# Substitutions in an antibody Fv against a bacterial pyridoxamine 5'-phosphate oxidase N-terminal domain-containing protein

Target sequence: MKALSEKAKQIIEKILYITLATISKDGQPWNSPVYCAFDENYNFYWISWRENQHSKNIRDNNRVFIVIYDSTVSEGQGQGVYIQAKAYELNDEKNINNALKYLDGRIGKQDRHKASQFQGNMPRRIYKAVPEKAWVNVDSRINGEFVDKRVEIKL

Starting Fv: VH: EVQLLESGGGLVQPGGSLRLSCAVSGITLSKQAMNWVRQAPGKGLEWIGIILIGGGTSYATWAKGRFTISRDNSKNTVYLQMNSLRAEDTAVYYCARELILHGDLIALDLWGQGTLVTVSS VL: DIQMTQSPSSVSASVGDRVTITCQSSPSNKPPLVSWYQQKPGKAPKLLIYEQDILESGVPSRFSGSGSGTDFTLTISSLQPEDFATYYCGGLYGEPLLTTFGGGTKVEIK

Structure prediction before any mutation:
């Protein structure tokens, strides 16, 4: 359990873009890669244009699913982190500034942005995903066949 | 240090074709998004298009169909293929790197010196 | 269609003057990310300001950007001899993905 949780954290720390699944107003699934930062509680933060499809989807339905996976490894070496979450557009200065601490920190830039750049008539917003459940996949056998099994972990 | 160097400009007849090159040094092109921008003599800047890290492209409406941006990451070079050239295509052509922060395209932070294309009979 | 309208087309000014240049984007329901560029004769443009008001590294603090929605401003608080140049705003739009430039403002010595 601790070993799998630590492995998940290593994957989250290594992989810069998450794959964000959202649902459009008519129920259509949508996938988007977003550059992401995270805080000490593994809430996830990203910047997106308000008019991106996944941003529109989140405003209508804030249930999201996140996959974090290193697709560059050799066949059979990969593991993914799977996260059920709720996503929020951040509108208040305190929450925006908190998210910017992690977002700017991840790119090695600090104290460059103001909350007003993500409010009002500006084209972009900051989004936060709050995890509800998380898993790491492991190989397992069911009836003699290999099956991907998700093991629930605590981040 | 990162440098962009355009080449391949020159004199071409109306209706002709020309391929410009933008040689990238000091940085790995495969991790960059690159723009082409032109400037007719005495005129302003005109965006042509962009090639993204993954190879996707977007073009100004007027350039679509006549101009094609491509990349050869093994040569660290971006290309602009220009077809069916006209007198109004006479300009200095620049390549420019897109600044990317937090996965977002932001602005054109590094420009090459430009290469002159003259379209004349 | 998406457009950046820059004004004035030229400014005659003296060293020490405050210079203000404006850009207006359209349509109003597609706000851009705005950048500002300086170009001297025979040279490539140079980025001064991005994301409306953030100075590029090495750019003097006398340059500032402001604006939101559709109206954007570049200000030079006290014009210096090296600031005589042509200035362009640039607008980046996410949907559709494109960049466009204002028509330019030539700042000339009086």
């Amino acid at each position: 359990m601790k070993a799998l949780s630590e492995k998940a954290k290593q994957i989250i720390e290594k992989i810069l873009y998450i794959t964000l699944a959202t649902i459009s107003k008519d129920g259509q699934p949508w996938n988007s890669p977003v550059y992401c930062a995270f805080d000490e509680n593994y809430n996830f933060y990203w910047i997106s244009w308000r008019e991106n499809q996944h941003s529109k989807n989140i405003r209508d339905n804030n249930r999201v699913f996140i996959v974090i996976y290193d697709s560059t490894v050799s066949e059979g070496q990969g593991q993914g982190v799977y996260i059920q979450a709720k996503a929020y557009e951040l509108n208040d200065e305190k929450n925006i500034n908190n998210a910017l601490k992690y977002l700017d920190g991840r790119i090695g830039k600090q104290d460059r942005h103001k909350a007003s750049q993500f409010q009002g008539n500006m084209p972009r917003r900051i989004y936060k995903a709050v995890p509800e459940k998380a898993w790491v996949n492991v190989d397992s056998r069911i009836n003699g066949e290999f099956v991907d099994k998700r093991v629930e972990i605590k981040l | 240090e990162v440098q962009l160097l355009e080449s391949g400009g020159g004199l071409v007849q109306p209706g002709g074709s020309l391929r410009l090159s933008c040689a990238v040094s000091g940085i790995t092109l495969s991790k960059q998004a690159m723009n082409w921008v032109r400037q007719a003599p005495g005129k302003g800047l005109e965006w042509i298009g962009i090639i993204l890290i993954g190879g996707g492209t977007s073009y100004a409406t007027w350039a679509k169909g006549r101009f094609t941006i491509s990349r050869d990451n093994s040569k660290n070079t971006v290309y602009l293929q220009m077809n069916s050239l006209r007198a109004e295509d006479t300009a200095v052509y620049y390549c420019a790197r897109e600044l990317i922060l937090h996965g977002d395209l932001i602005a054109l932070d590094l420009w090459g010196q430009g290469t002159l294309v003259t379209v004349s009979s | 269609d998406i457009q950046m309208t820059q004004s004035p087309s030229s400014v005659s000014a003296s060293v020490g003057d405050r210079v203000t240049i404006t850009c207006q984007s359209s349509p109003s329901n597609k706000p851009p990310l705005v950048s500002w560029y300086q170009q001297k004769p025979g040279k490539a443009p140079k980025l001064l300001i991005y994301e409306q008001d953030i100075l590029e590294s090495g750019v003097p603090s006398r340059f500032s950007g402001s604006g939101s929605g559709t109206d954007f401003t570049l200000t030079i608080s006290s014009l210096q001899p090296e600031d005589f140049a042509t200035y362009y705003c640039g607008g980046l739009y996410g949907e559709p993905l494109l960049t466009t430039f204002g028509g330019g403002t030539k700042v000339e010595i009086k």

The site on this pyridoxamine 5'-phosphate oxidase N-terminal domain-containing protein combines hydrophobic residues (I47, W49, L103, I107, M122, P123) with basic and polar ones (R112, H113, Q117, R124). Binder residues carry HC or LC for the heavy or light chain, and unprefixed residues belong to the target. Numbering is sequential along each chain.

In the starting model, CDR-H3 meets I47, L103 and I107, CDR-L2 lies along R112, H113 and Q117, and CDR-L1 and CDR-L3 share W49. R124 pairs with HC D104 and LC E51 while resting against LC L33. Every structure and effect here is predicted, and none comes from a measurement.

## HC L101Y + LC I54V

Against the starting design, which is the first baseline, the predicted effect of HC L101Y + LC I54V is strongly negative. In CDR-H3, HC L101 rests against I107 and K109. The tyrosine keeps I107, reaches I47 and H113, and hydrogen-bonds to target D104, while HC H102 loses its contacts with I47 and target D104. The larger ring may therefore compete with its neighbour. In CDR-L2, the shorter LC V54 gives up isoleucine's packing against R112 and H113.

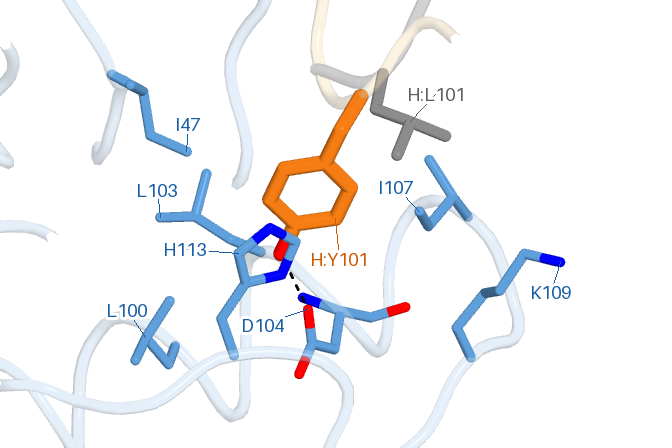
HC L101Y, with the old side chain in gray, the new one in orange and target residues, including I47, D104, I107 and H113, in blue. Dashes in these pictures mark polar contacts in a single prediction; some don't hold up in repeat predictions, and the text doesn't count them.

## LC P32Y + LC L33I

LC P32Y + LC L33I is predicted to weaken binding greatly. In the baseline's CDR-L1, LC P32 only grazes P123, whereas LC L33 nestles among W49, P123 and R124. The candidate cannot be placed reliably, so its contacts are unknown. Removing proline could loosen the loop, and the β-branched isoleucine could fit poorly in leucine's space.

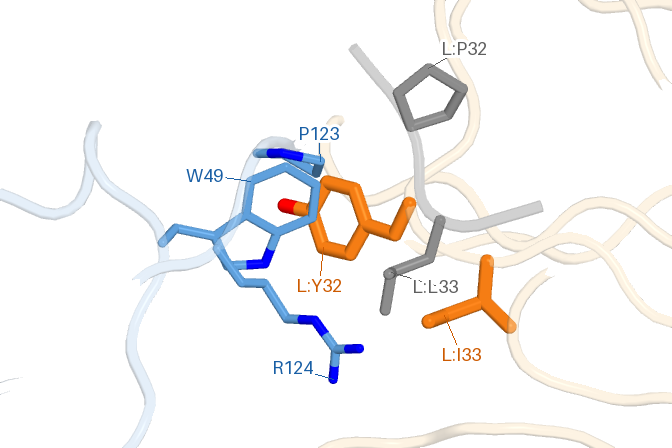
LC P32Y + LC L33I with target W49, P123 and R124.

## HC D104Y + LC Y93F

HC D104Y + LC Y93F has a negative predicted effect. CDR-H3 trades its salt bridge to R124 for tyrosine packing against I47. In CDR-L3, LC 93 only brushes W49 with either ring. Losing a polar partner for R124 seems the likelier cost, although neither substitution is tested alone.

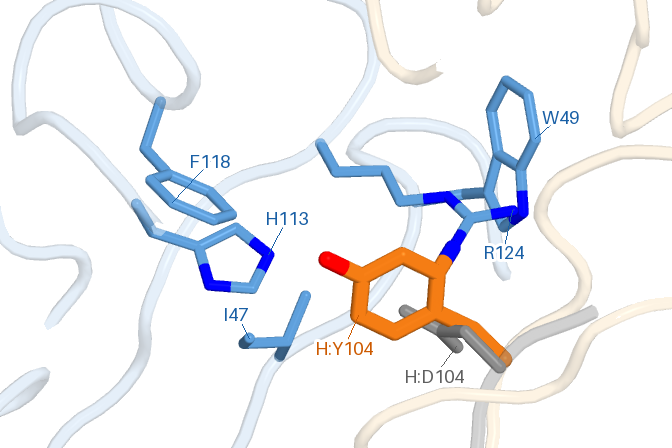
HC D104Y among target residues including I47, W49 and R124.

## HC D104Y + LC P31M

Binding is predicted to diminish with HC D104Y + LC P31M. Here the tyrosine lies against I47, S48 and W49 and hydrogen-bonds to S48, N52 and the I47 backbone, but the R124 salt bridge is again gone. Methionine shifts the LC 31 contact from P123 to N121. Elsewhere, LC L33 loses W49 and LC I54 loses R112, so the new contacts may come at the expense of the existing fit.

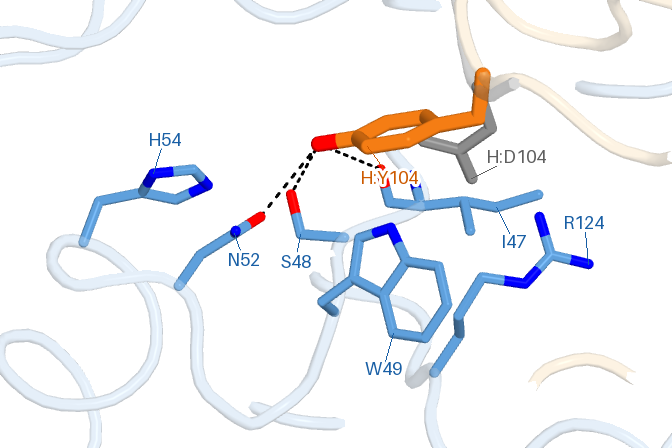
HC D104Y with target I47, S48, W49, N52 and R124.

## LC Y50R + LC L92F

LC Y50R + LC L92F leaves predicted binding about the same, and the baseline stays. Framework residue LC Y50 hydrogen-bonds to R112. Arginine instead forms a salt bridge with D111 but sits near the like charge of R112, effects that may cancel. Phenylalanine at LC 92 contacts W49 as leucine does. HC L101 loses K109, LC P31 loses P123, and HC H102 loses its hydrogen bond to the L103 backbone.

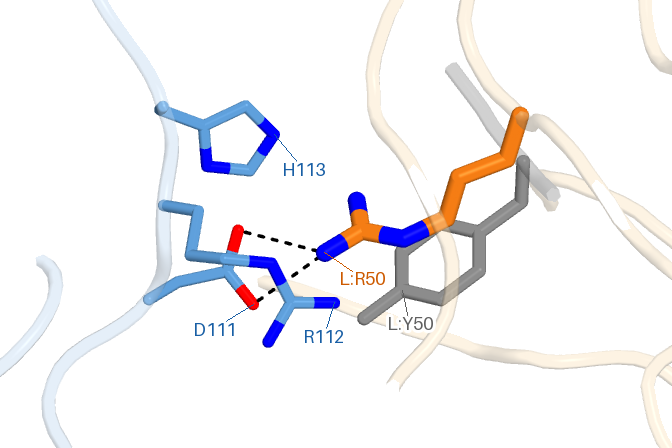
LC Y50R beside target D111, R112 and H113.

## HC H102V + LC P31F

For HC H102V + LC P31F, the predicted effect is negative. HC H102 fits against I47, L103 and I107 while hydrogen-bonding to target D104 and the L103 backbone. Valine keeps the packing and adds Y35, but its side chain cannot form those bonds, a plausible cost. LC F31 adds N121 to the P123 contact. Around Q117, LC E51 rearranges its hydrogen bonding and LC D53 loses its bond.

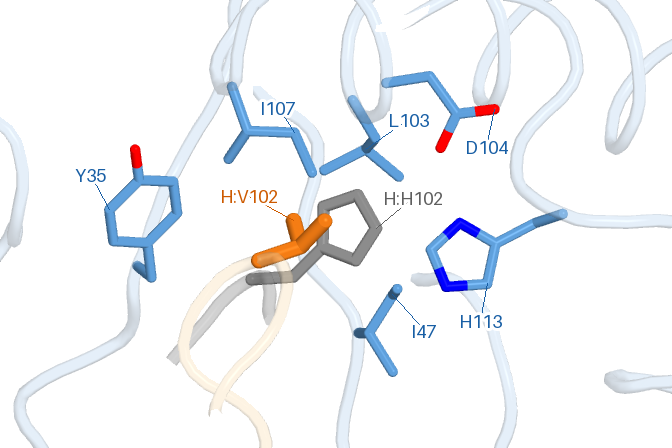
HC H102V with target Y35, I47, L103, D104 and I107.

## LC I54W + LC L55E

The CDR-L2 pair LC I54W + LC L55E is predicted to weaken binding. Tryptophan retains R112 and H113 and extends to D111. LC L55 skims R112, but glutamate finds no lasting partner despite that arginine's opposite charge. LC D53 loses its bond to Q117 and HC L101 loses K109, suggesting that the added bulk or charge unsettles the interface.

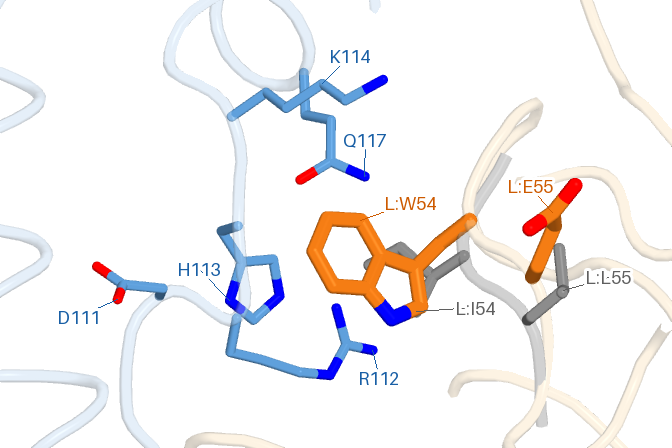
LC I54W + LC L55E with target D111, R112, H113 and Q117.

## LC E51D + LC L55Y

LC E51D + LC L55Y is predicted to diminish binding sharply. Aspartate keeps the R124 salt bridge and the backbone hydrogen bond with Q117, but loses glutamate's packing and hydrogen bond with H113. Being one methylene shorter, it probably cannot span both R124 and H113. LC Y55 makes no stable contact, while LC D53 loses Q117 and LC S68 loses M122.

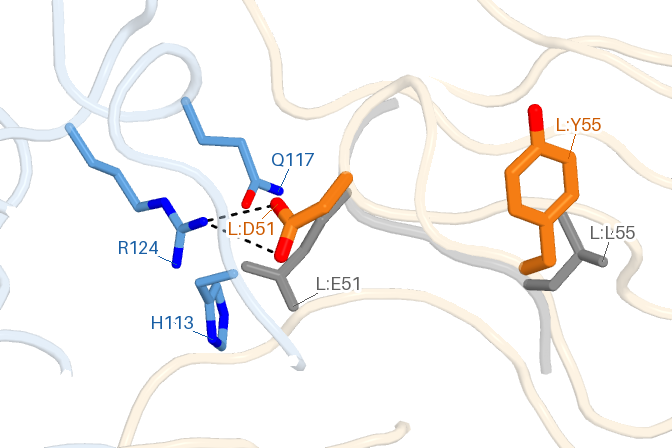
LC E51D + LC L55Y with target H113, Q117 and R124.

## HC L101G + LC L33F

A large negative effect is predicted for HC L101G + LC L33F. No dependable binding mode emerges, so only the old contacts offer clues. Glycine removes the side chain that meets I107 and K109 and may make CDR-H3 more flexible. Phenylalanine puts a rigid ring where leucine fits among W49, P123 and R124. Either could be responsible.

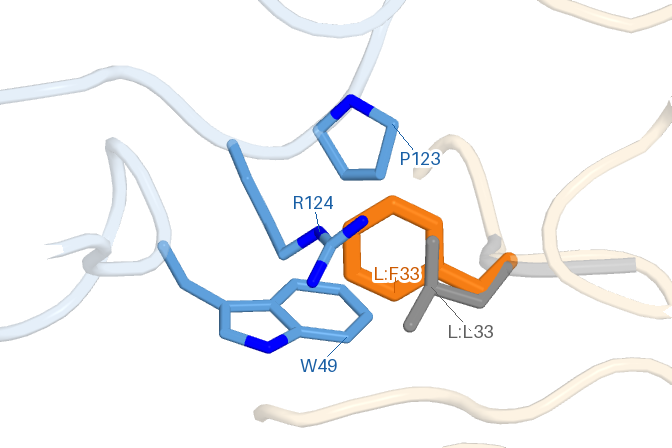
LC L33F, overlaid on the baseline pose, with target W49, P123 and R124.

## LC P31L + LC G94D

LC P31L + LC G94D is predicted to strengthen binding, and both substitutions enter the baseline. Leucine keeps proline's contact with P123 and also reaches N121. In CDR-L3, glycine hardly meets W49, whereas aspartate has a side chain to rest against it. The gain plausibly comes from extending contact while leaving the polar network intact, though the share of each substitution is unknown.

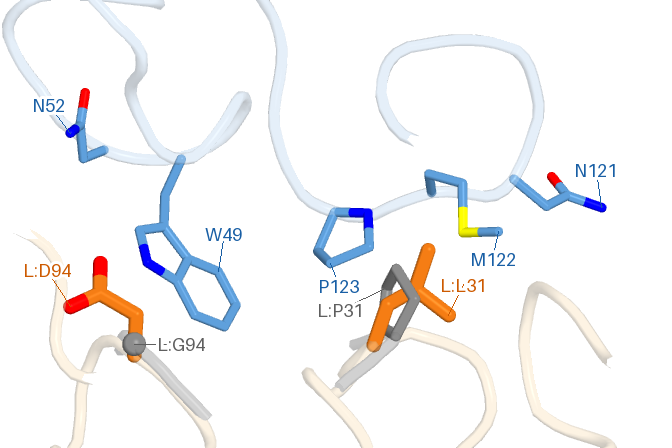
LC P31L + LC G94D with target W49, N121 and P123.

## HC G103I + LC L33W

Relative to the new baseline, HC G103I + LC L33W has a strongly negative predicted effect. HC G103 lies just within reach of Y17 and Y35, and LC L33 sits against W49 and R124. The candidate's placement is too uncertain to assign contacts. Both substitutions add bulk, so crowding is possible, as is strain where CDR-H3 loses a glycine.

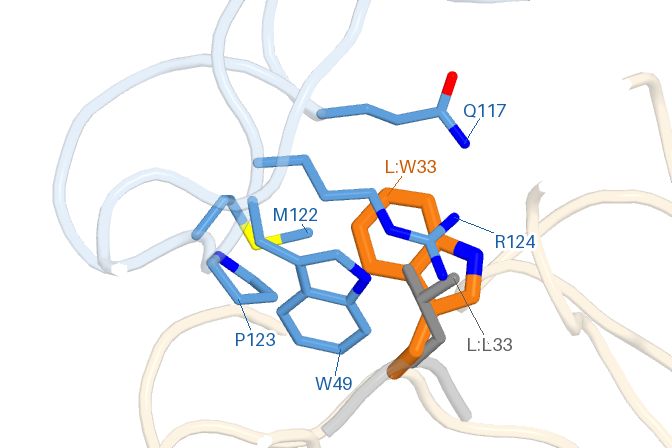
LC L33W with target W49, M122, P123 and R124.

## HC G103V + LC E95D

HC G103V + LC E95D is predicted to weaken binding substantially. Valine turns glycine's marginal contact with Y17 and Y35 into packing, while the shorter acid at LC 95 loses a faint contact with target E51 and N52. N121 shifts from LC L31 to LC S68, and LC D53 loses Q117. These contacts do not readily explain so large a drop. CDR-H3 may need glycine's backbone freedom.

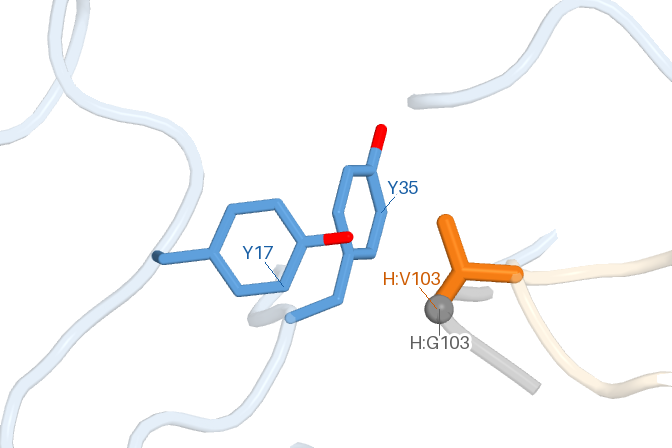
HC G103V beside target Y17 and Y35.

## LC L33D + LC I54R

The predicted effect of LC L33D + LC I54R is very negative. The model settles on no trustworthy complex. Aspartate might in principle pair with R124, but it removes leucine's nonpolar surface against that residue and W49. Arginine at LC 54 would bring positive charge to where isoleucine meets R112 and H113, another possible penalty.

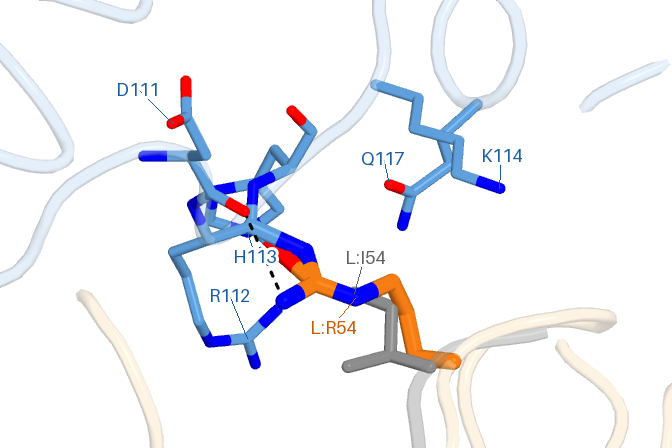
LC I54R with target D111, R112, H113 and K114.

## HC D104N + LC D53S

HC D104N + LC D53S is predicted to boost binding and becomes the baseline. Asparagine replaces the salt bridge with a hydrogen bond to R124 and adds one to the I47 backbone. Unlike a carboxylate, its amide can both donate and accept, which may suit this spot. LC S53 gives up aspartate's bond to Q117 and only grazes it, while LC L92 picks up packing against W49. Neither substitution can be credited alone.

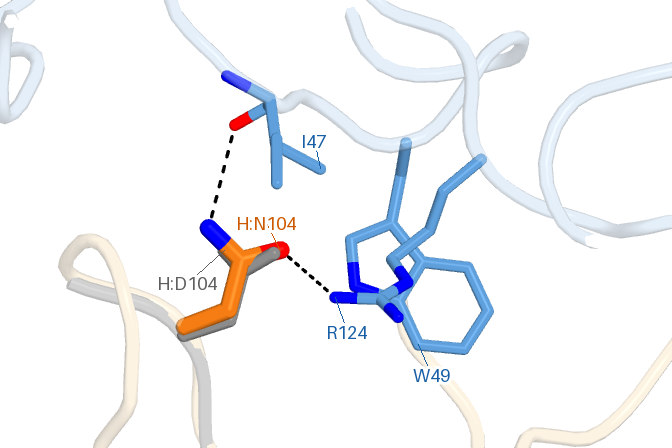
HC D104N with target I47, W49 and R124.

## LC L31F + LC L92M

LC L31F + LC L92M has a roughly neutral predicted effect and is not carried forward. Phenylalanine covers N121 and P123 just as leucine does, while methionine loosens the LC 92 contact with W49. Both positions appear to tolerate some hydrophobic variation, unless opposing effects cancel.

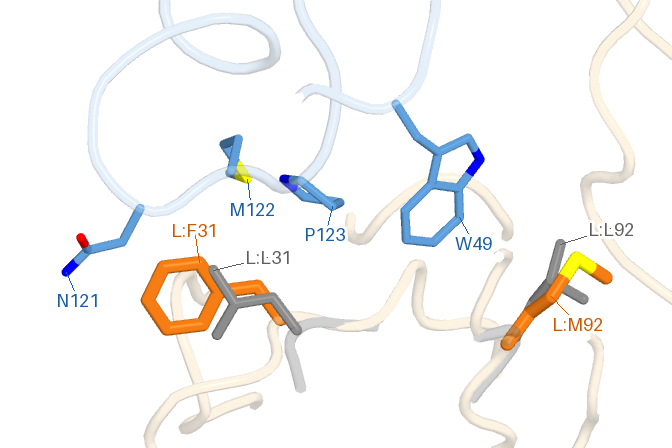
LC L31F + LC L92M with target W49, N121 and P123.

## LC P32R + LC D94E

Binding is predicted to diminish greatly with LC P32R + LC D94E. Proline only skims P123, but arginine reaches W49, which LC 94 still contacts as glutamate. Meanwhile LC L33 loses W49, LC L31 loses N121 and LC Q52 loses M122. Arginine may displace its neighbour, or losing proline may reshape CDR-L1.

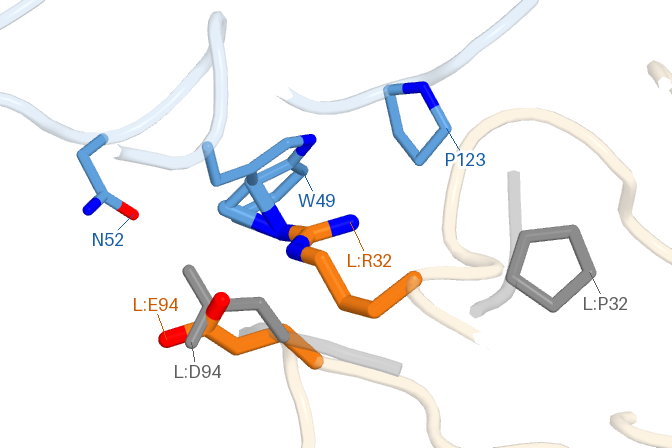
LC P32R + LC D94E with target W49, N52 and P123.

## HC D104N + LC P31L + LC D53S + LC G94D

The best design overall carries these substitutions. It is predicted to bind far more strongly than the starting Fv, with a confidently modelled interface.

Final Fv: VH: EVQLLESGGGLVQPGGSLRLSCAVSGITLSKQAMNWVRQAPGKGLEWIGIILIGGGTSYATWAKGRFTISRDNSKNTVYLQMNSLRAEDTAVYYCARELILHGNLIALDLWGQGTLVTVSS VL: DIQMTQSPSSVSASVGDRVTITCQSSPSNKLPLVSWYQQKPGKAPKLLIYEQSILESGVPSRFSGSGSGTDFTLTISSLQPEDFATYYCGGLYDEPLLTTFGGGTKVEIK

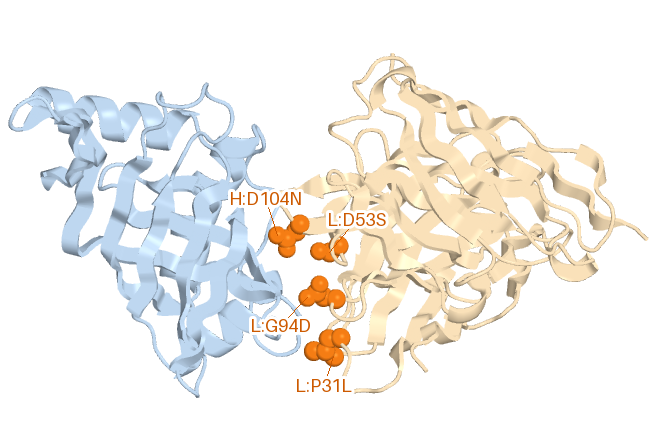
The whole complex, with the target in pale blue, the binder in pale orange and the substituted side chains as orange spheres.

## What this target wants from a binder

The predictions favor surrounding R124 with a leucine at LC 33, a glutamate at LC 51 long enough to reach H113 too, and a compact polar residue at HC 104, where asparagine also bonds to the I47 backbone. At the I47, L103 and I107 patch, they favor HC L101 and the combined packing and hydrogen bonding of HC H102, followed by glycine at HC 103. Leucine or phenylalanine at LC 31 covers N121 and P123, LC L92 and LC D94 meet W49, and LC I54 suits R112 and H113.

Because substitutions come in pairs, these preferences are inferences. The clearest warning is against replacing LC L33, since every candidate that does so lacks a reliable modelled complex. The predictions also disfavor replacing LC P32 or HC G103, shortening LC E51, and placing tyrosine at HC 101 or HC 104. A larger side chain that gains contacts while its neighbours lose theirs tends to weaken predicted binding.